# Reading a Minibinder Against Rpo4, Mutation by Mutation

The target is DNA-directed RNA polymerase subunit Rpo4, from the TACK group.

Target sequence: MPKKIVECKEATISAVKEFLEKLKESVELSPMQRVTLDYASKLAKLPSEKAEALVSKLVEEFKLSRFTAVQIANILPQTIEELRTLLVVEGRIFLTSELEKMLSIIKEFSE

Starting binder sequence: GEEEVEQKHVKIKVRFDPKTGNVYVTKYLVIRDKDDDDPIYIELTVDKAVFDSDSGDLFVIAGPIVLELRFEFR

Structure prediction before any mutation:
């Protein structure tokens, strides 16, 4: 059936929710698909469009990898310390002023 | 068979079982030392994996790390 991976990218949990909601309109979801929709619905905090806009903003403003920006959008960290934890993989130092600006942007999208 | 893709921070292996139609996913965090040619792979616990055979889309959820994979059909 499937033969080859042609694309792999980071996704928001909201995108999973939206995908399964659309699929449910045309087919009966399998048990695993239904459980996954319930899981994603409980975890998604932003509409998919808004979550993706946050990802784009973080990548553009702070040159974050998409890997990190998507994790931020999925978690919506509320403290500087949570944010520092997610940024470790970037392999560079962020000024406190940059972290505060980043958190302010995250809070803006959360409203 | 088994397909895989590796990005800077994550590696994922996907196997389709043609007898059952089940999808098996193994996901790794990739850690590289600047002086080491061999990366370290840490297996991540997959919380959910869901495949749509019509679109060829696979979503893999491991905490905040979510991947969308697209498969080519023949």
């Amino acid at each position: 059936m499937p033969k080859k991976i042609v694309e792999c990218k980071e996704a928001t949990i909201s995108a999973v929710k939206e995908f399964l909601e659309k699929l449910k309109e045309s087919v009966e979801l399998s048990p695993m698909q239904r459980v996954t929709l319930d899981y994603a619905s409980k975890l998604a905090k932003l509409p998919s469009e808004k979550a993706e806009a946050l990802v784009s903003k973080l990548v553009e403003e702070f040159k974050l990898s998409r890997f990190t920006a998507v994790q931020i959008a999925n978690i919506l960290p509320q403290t500087i310390e949570e944010l520092r934890t997610l940024l470790v993989v970037e392999g560079r130092i962020f000024l406190t002023s940059e972290l505060e600006k980043m958190l302010s942007i995250i809070k803006e999208f959360s409203e | 068979g088994e397909e895989e893709v590796e990005q800077k921070h994550v590696k994922i292996k996907v196997r389709f079982d043609p007898k059952t139609g089940n999808v098996y996913v193994t996901k790794y965090l990739v850690i590289r030392d600047k002086d080491d040619d061999d990366p370290i792979y840490i297996e991540l616990t997959v919380d959910k994996a869901v495949f749509d055979s019509d679109s060829g889309d696979l979503f893999v959820i491991a905490g905040p790390i979510v991947l969308e994979l697209r498969f080519e059909f023949r």

Every structure and binding effect described here is predicted by computer rather than measured.

## Round 1: Arginine in place of Leu69

Q: Does arginine in place of the binder's Leu69 enhance predicted affinity over the starting sequence?

A: No, predicted affinity is diminished, so the start remains the parent sequence. This strand position trades a hydrocarbon side chain for a charged one, but neither binder is placed reliably on the target, so contacts cannot explain the loss.

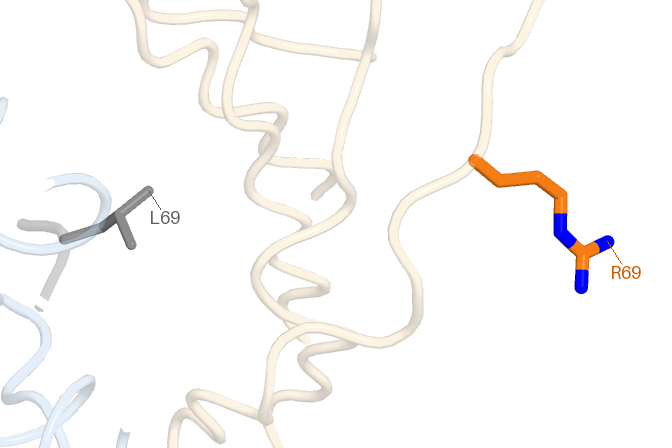
Arginine (orange) in place of binder Leu69 (gray), with the old binder overlaid on the new pose and no target residue (otherwise blue) near enough to draw. These views use one predicted model apiece and draw its polar contacts as dashes; a bond that most other predictions lack is treated as absent in the text.

## Round 2: Arginine in place of Glu72

Q: May I ask whether arginine in place of the binder's Glu72 is bad news for binding?

A: Yes, the prediction is bad news. The mutation reverses a charge on the same strand. With both poses uncertain, no particular repulsion can be blamed.

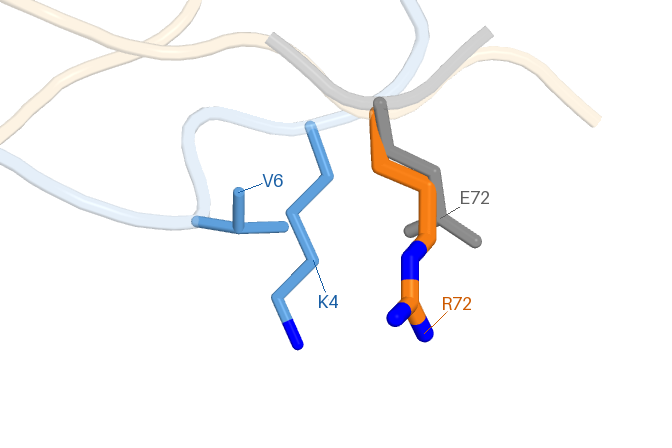
Arginine in place of binder Glu72, with target Lys4 and Val6.

## Round 3: Aspartate in place of Pro64

Q: Would you call aspartate in place of the binder's Pro64 a gain or a loss?

A: Seemingly a loss in predicted binding. Proline restricts the backbone, so replacing it may loosen this loop, though neither version docks convincingly.

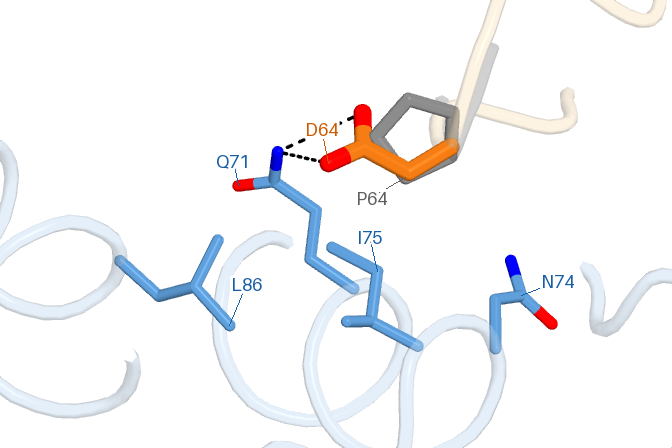
Aspartate in place of binder Pro64, with target Gln71, Asn74 and Ile75.

## Round 4: Tyrosine in place of Phe59

Q: Does tyrosine in place of the binder's Phe59 enhance modelled affinity?

A: No, modelled affinity falls. Tyrosine adds a hydroxyl to this strand's aromatic ring, which could be costly if buried without a partner. No dependable pose confirms that.

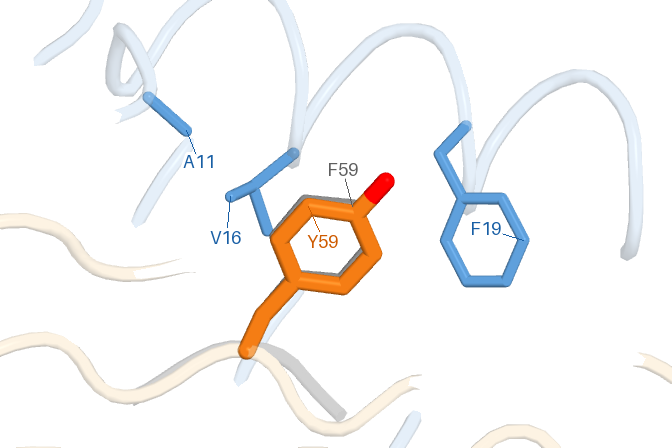
Tyrosine in place of binder Phe59, with target Ala11, Val16 and Phe19.

## Round 5: Glutamine in place of Phe51

Q: Is glutamine in place of the binder's Phe51 bad news for binding?

A: Yes, as computed, it is. A flexible amide replaces a ring on a strand. Lost hydrophobic surface may matter, but the binder's placement remains unresolved.

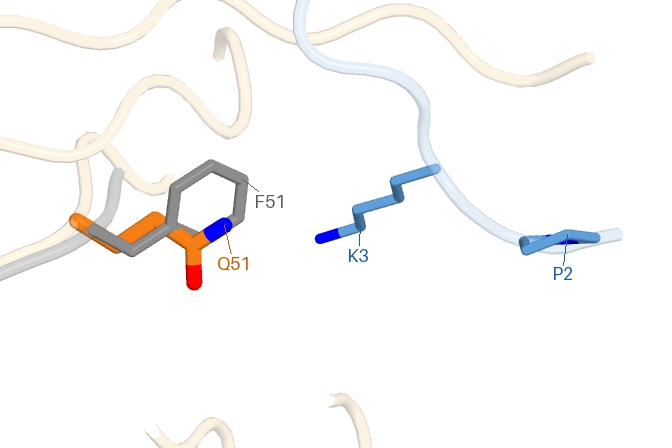
Glutamine in place of binder Phe51, with target Pro2 and Lys3.

## Round 6: Methionine in place of Phe16

Q: In your view, is methionine in place of the binder's Phe16 a gain or a loss?

A: A loss, by prediction. Methionine keeps this strand position hydrophobic, so perhaps the ring's shape matters. There are no trustworthy contacts to check.

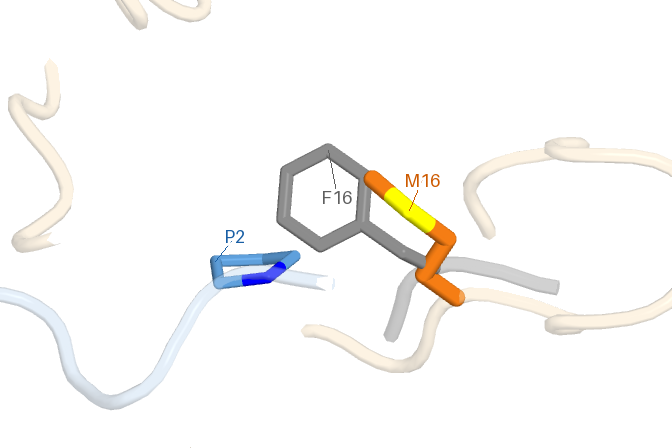
Methionine in place of binder Phe16, with target Pro2.

## Round 7: Methionine in place of Val5

Q: Does methionine in place of the binder's Val5 raise expected affinity over the parent sequence?

A: No, expected affinity drops. Valine branches close to the backbone and suits strands, which may be what methionine lacks here. Both complexes are too uncertain to say more.

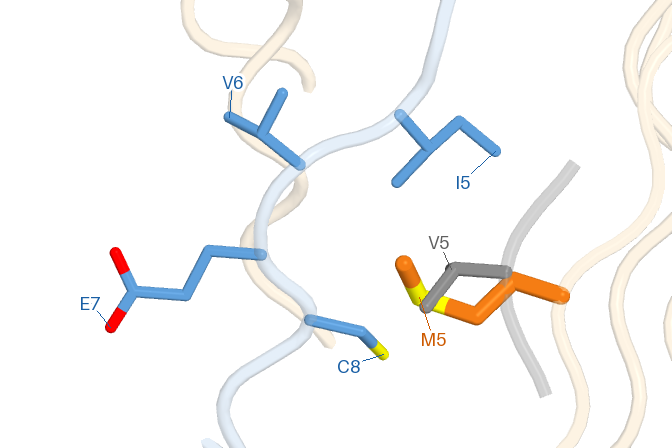
Methionine in place of binder Val5, with target Ile5 through Cys8.

## Round 8: Leucine in place of Asp47

Q: Might leucine in place of the binder's Asp47 be bad news for binding?

A: Yes, predicted binding suffers. This strand position loses its charge and its side-chain hydrogen bonding capacity. Without a settled pose, the cause stays open.

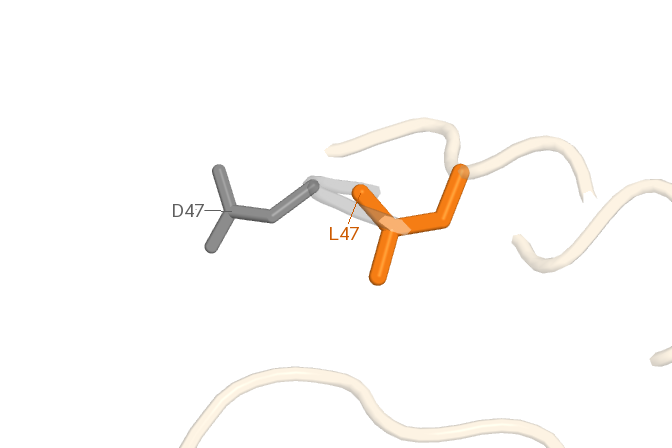
Leucine in place of binder Asp47, with the old binder overlaid on the new pose and no target residue within drawing range.

## Round 9: Asparagine in place of Val66

Q: Would you kindly judge asparagine in place of the binder's Val66: gain or loss?

A: Seemingly a loss in modelled binding. Asparagine is polar and a poorer strand former than valine. Either could contribute, though neither binder finds a clear position.

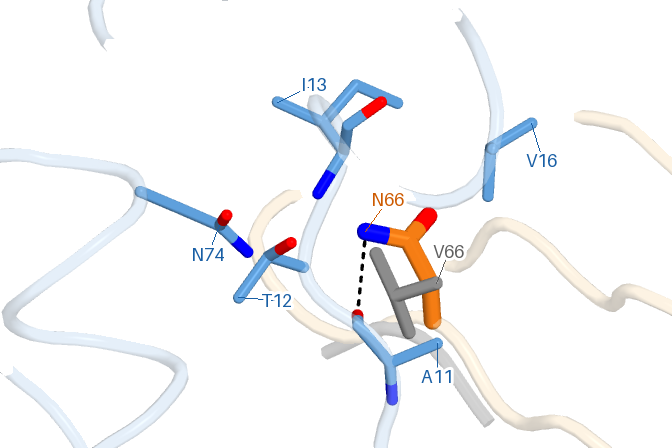
Asparagine in place of binder Val66, with target Ala11, Ile13 and Val16.

## Round 10: Aspartate in place of Phe71

Q: Does aspartate in place of the binder's Phe71 enhance computed affinity?

A: No, computed affinity is diminished. Swapping a large ring for a short acid may cost packing or strand stability, but the docking is too doubtful to tell.

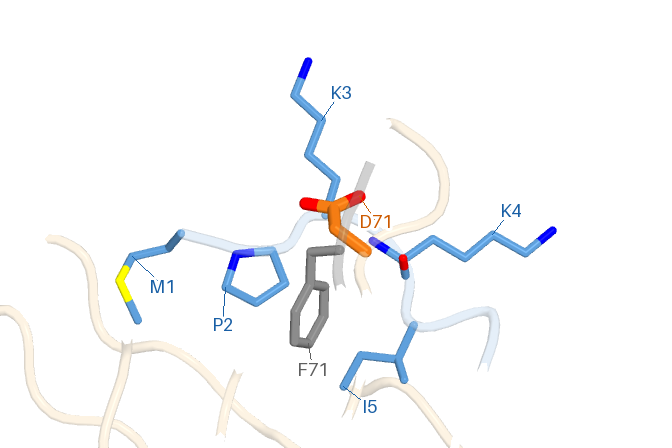
Aspartate in place of binder Phe71, with target Met1 through Ile5.

## Round 11: Aspartate in place of Leu69

Q: If I may ask, is aspartate in place of the binder's Leu69 bad news?

A: Yes, for predicted binding, and again no reliable pose emerges. Since arginine also loses here, the likelier problem is removing leucine's hydrophobic bulk, whichever charge replaces it.

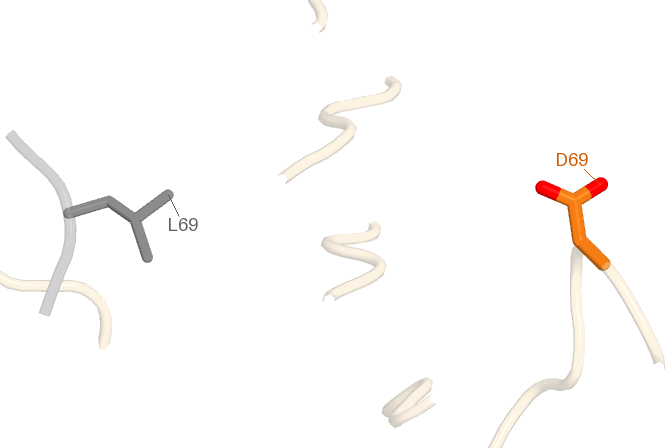
Aspartate in place of binder Leu69, with the old binder overlaid on the new pose and no target residue close enough to show.

## Round 12: Isoleucine in place of Asp57

Q: Would you call isoleucine in place of the binder's Asp57 a gain or a loss?

A: Seemingly a large gain in predicted binding, and this variant becomes the parent sequence. The aspartate version has no well-defined placement, whereas Ile57 rests against Phe19 on a target helix. A charged carboxylate is costly to bury beside a phenyl ring, while isoleucine offers nonpolar surface and suits its own strand. Both effects plausibly help.

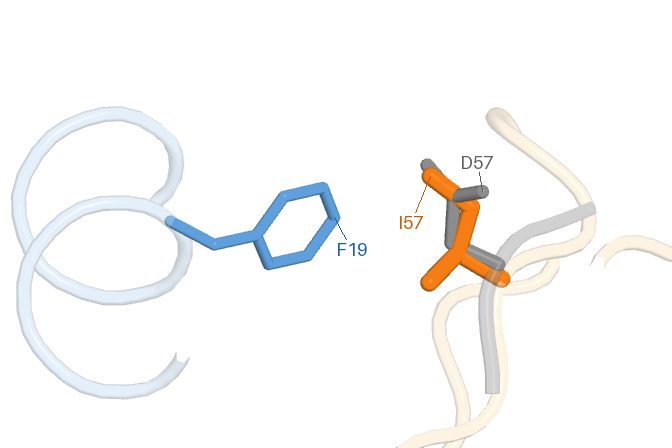
Isoleucine in place of binder Asp57, with target Phe19.

## Round 13: Phenylalanine in place of Asp47

Q: Does phenylalanine in place of the binder's Asp47 enhance predicted affinity over the Ile57 parent sequence?

A: No, predicted affinity is greatly diminished, and aspartate stays. Asp47 lies against target Tyr39, but with phenylalanine the complex loses its clear arrangement. Leucine also fares worse here, suggesting that a small polar side chain suits this spot better than a bulky hydrophobic one, despite the aromatic neighbour.

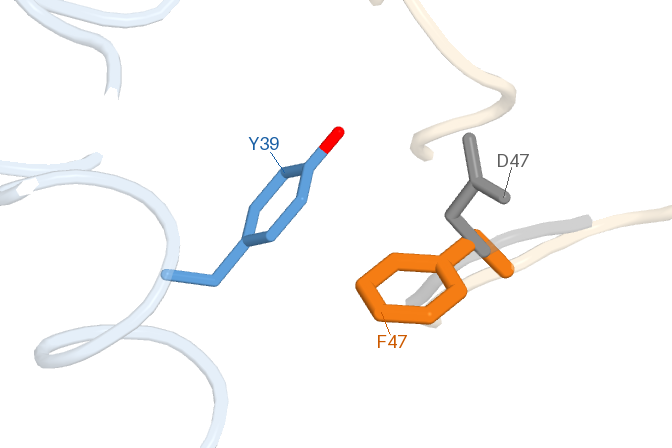
Phenylalanine in place of binder Asp47, with target Tyr39.

## Round 14: Aspartate in place of Arg74

Q: May I ask whether aspartate in place of the binder's Arg74 is bad news for binding?

A: No, the prediction is good news, and Asp74 joins Ile57 in the parent sequence. At the binder's tail, arginine contacts target Pro2, whereas aspartate meets target Lys3 and forms a salt bridge with it. Opposite charges probably account for some of the gain.

Nearby packing shifts too, and may contribute. Binder Phe16, Phe51 and Phe71 gain contact with target Pro2, while binder Phe16, Phe71 and Phe73 lose contact with target Lys3.

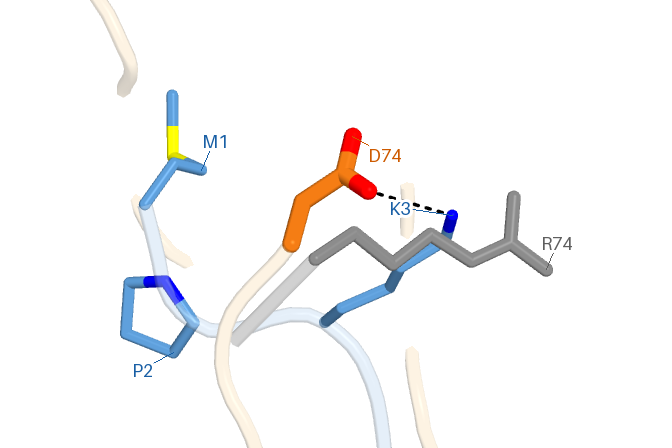
Aspartate in place of binder Arg74, with target Met1, Pro2 and Lys3.

## Round 15: Arginine in place of Val66

Q: In your view, is arginine in place of the binder's Val66 a gain or a loss?

A: A large loss in computed binding, so valine stays. Val66 nestles against target Ala11, and their backbones share a hydrogen bond. With arginine, the binder can no longer be positioned reliably. Taken with asparagine's loss, this suggests a preference for a compact, nonpolar strand former.

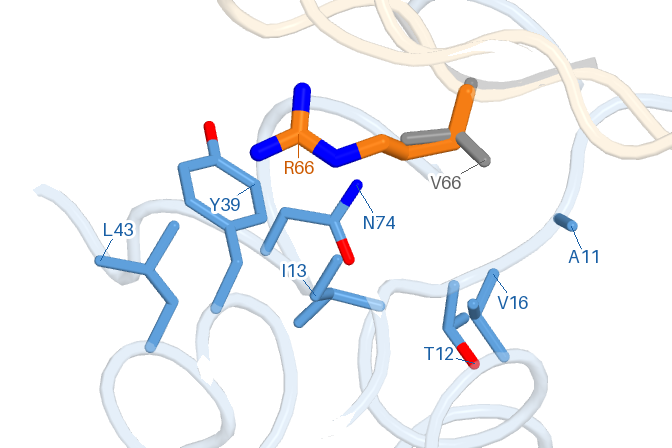
Arginine in place of binder Val66, with target Ala11, Ile13, Val16 and Tyr39.

## Round 16: Serine in place of Leu67

Q: Does serine in place of the binder's Leu67 enhance modelled affinity over the parent sequence?

A: Yes, modelled affinity is enhanced, and serine is kept. Leucine presses against Cys8 and Glu10 on the target's strand, while serine only grazes target Cys8 and Lys9. Elsewhere, binder Leu29 gains contact with target Phe67. The smaller side chain may let neighbouring surfaces settle together, though its own contacts do not explain the improvement.

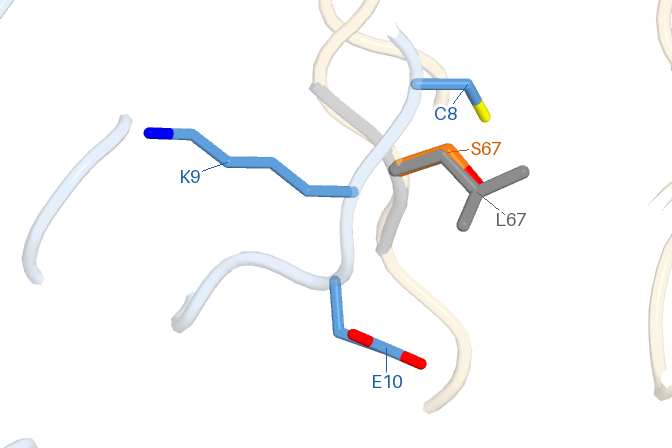
Serine in place of binder Leu67, with target Cys8, Lys9 and Glu10.

## What Rpo4 wants from a binder

The best design combines Ile57, Ser67 and Asp74. It ranks far above the start in predicted binding, and its interface is modelled with confidence.

Best binder sequence: GEEEVEQKHVKIKVRFDPKTGNVYVTKYLVIRDKDDDDPIYIELTVDKAVFDSDSGILFVIAGPIVSELRFEFD

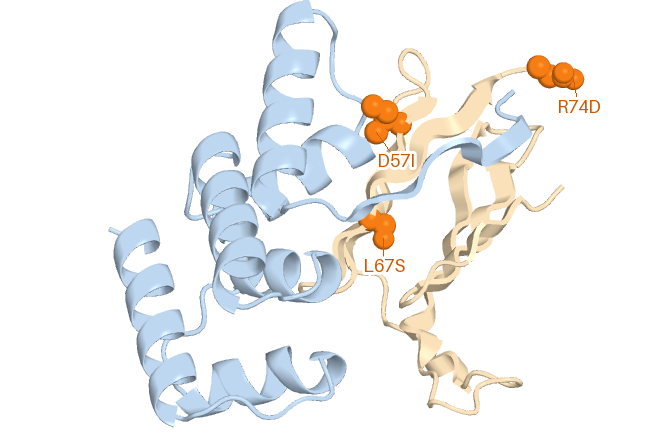
The whole final complex, with the target pale blue, the binder pale orange and side chains that differ from the start as orange spheres.

The predictions favor a binder strand paired with the target's N-terminal stretch. Binder Val66, Glu68, Arg70 and Glu72 make backbone hydrogen bonds along it, from target Ala11 back to Lys3. Hydrophobic side chains flank this pairing: binder Val5, Leu69 and Phe71 meet target Ile5, while binder Phe16 and Phe51 cover target Pro2. Complementary charges complete it, with binder Arg70 bridging to target Glu7 and binder Asp74 to target Lys3.

Against the target's helices, the predictions favor nonpolar binder Ile57 and Phe59 on target Phe19, and the binder's small, polar Asp47 hydrogen bonding to target Tyr39. They also favor keeping binder Pro64 against target Gln71 and Ile75, and serine over leucine at binder position 67.

For predicted binding, avoid charge at binder positions 57, 69 and 71, polar or long side chains at 66, bulky hydrophobic ones at 47, and arginine at 72 or 74.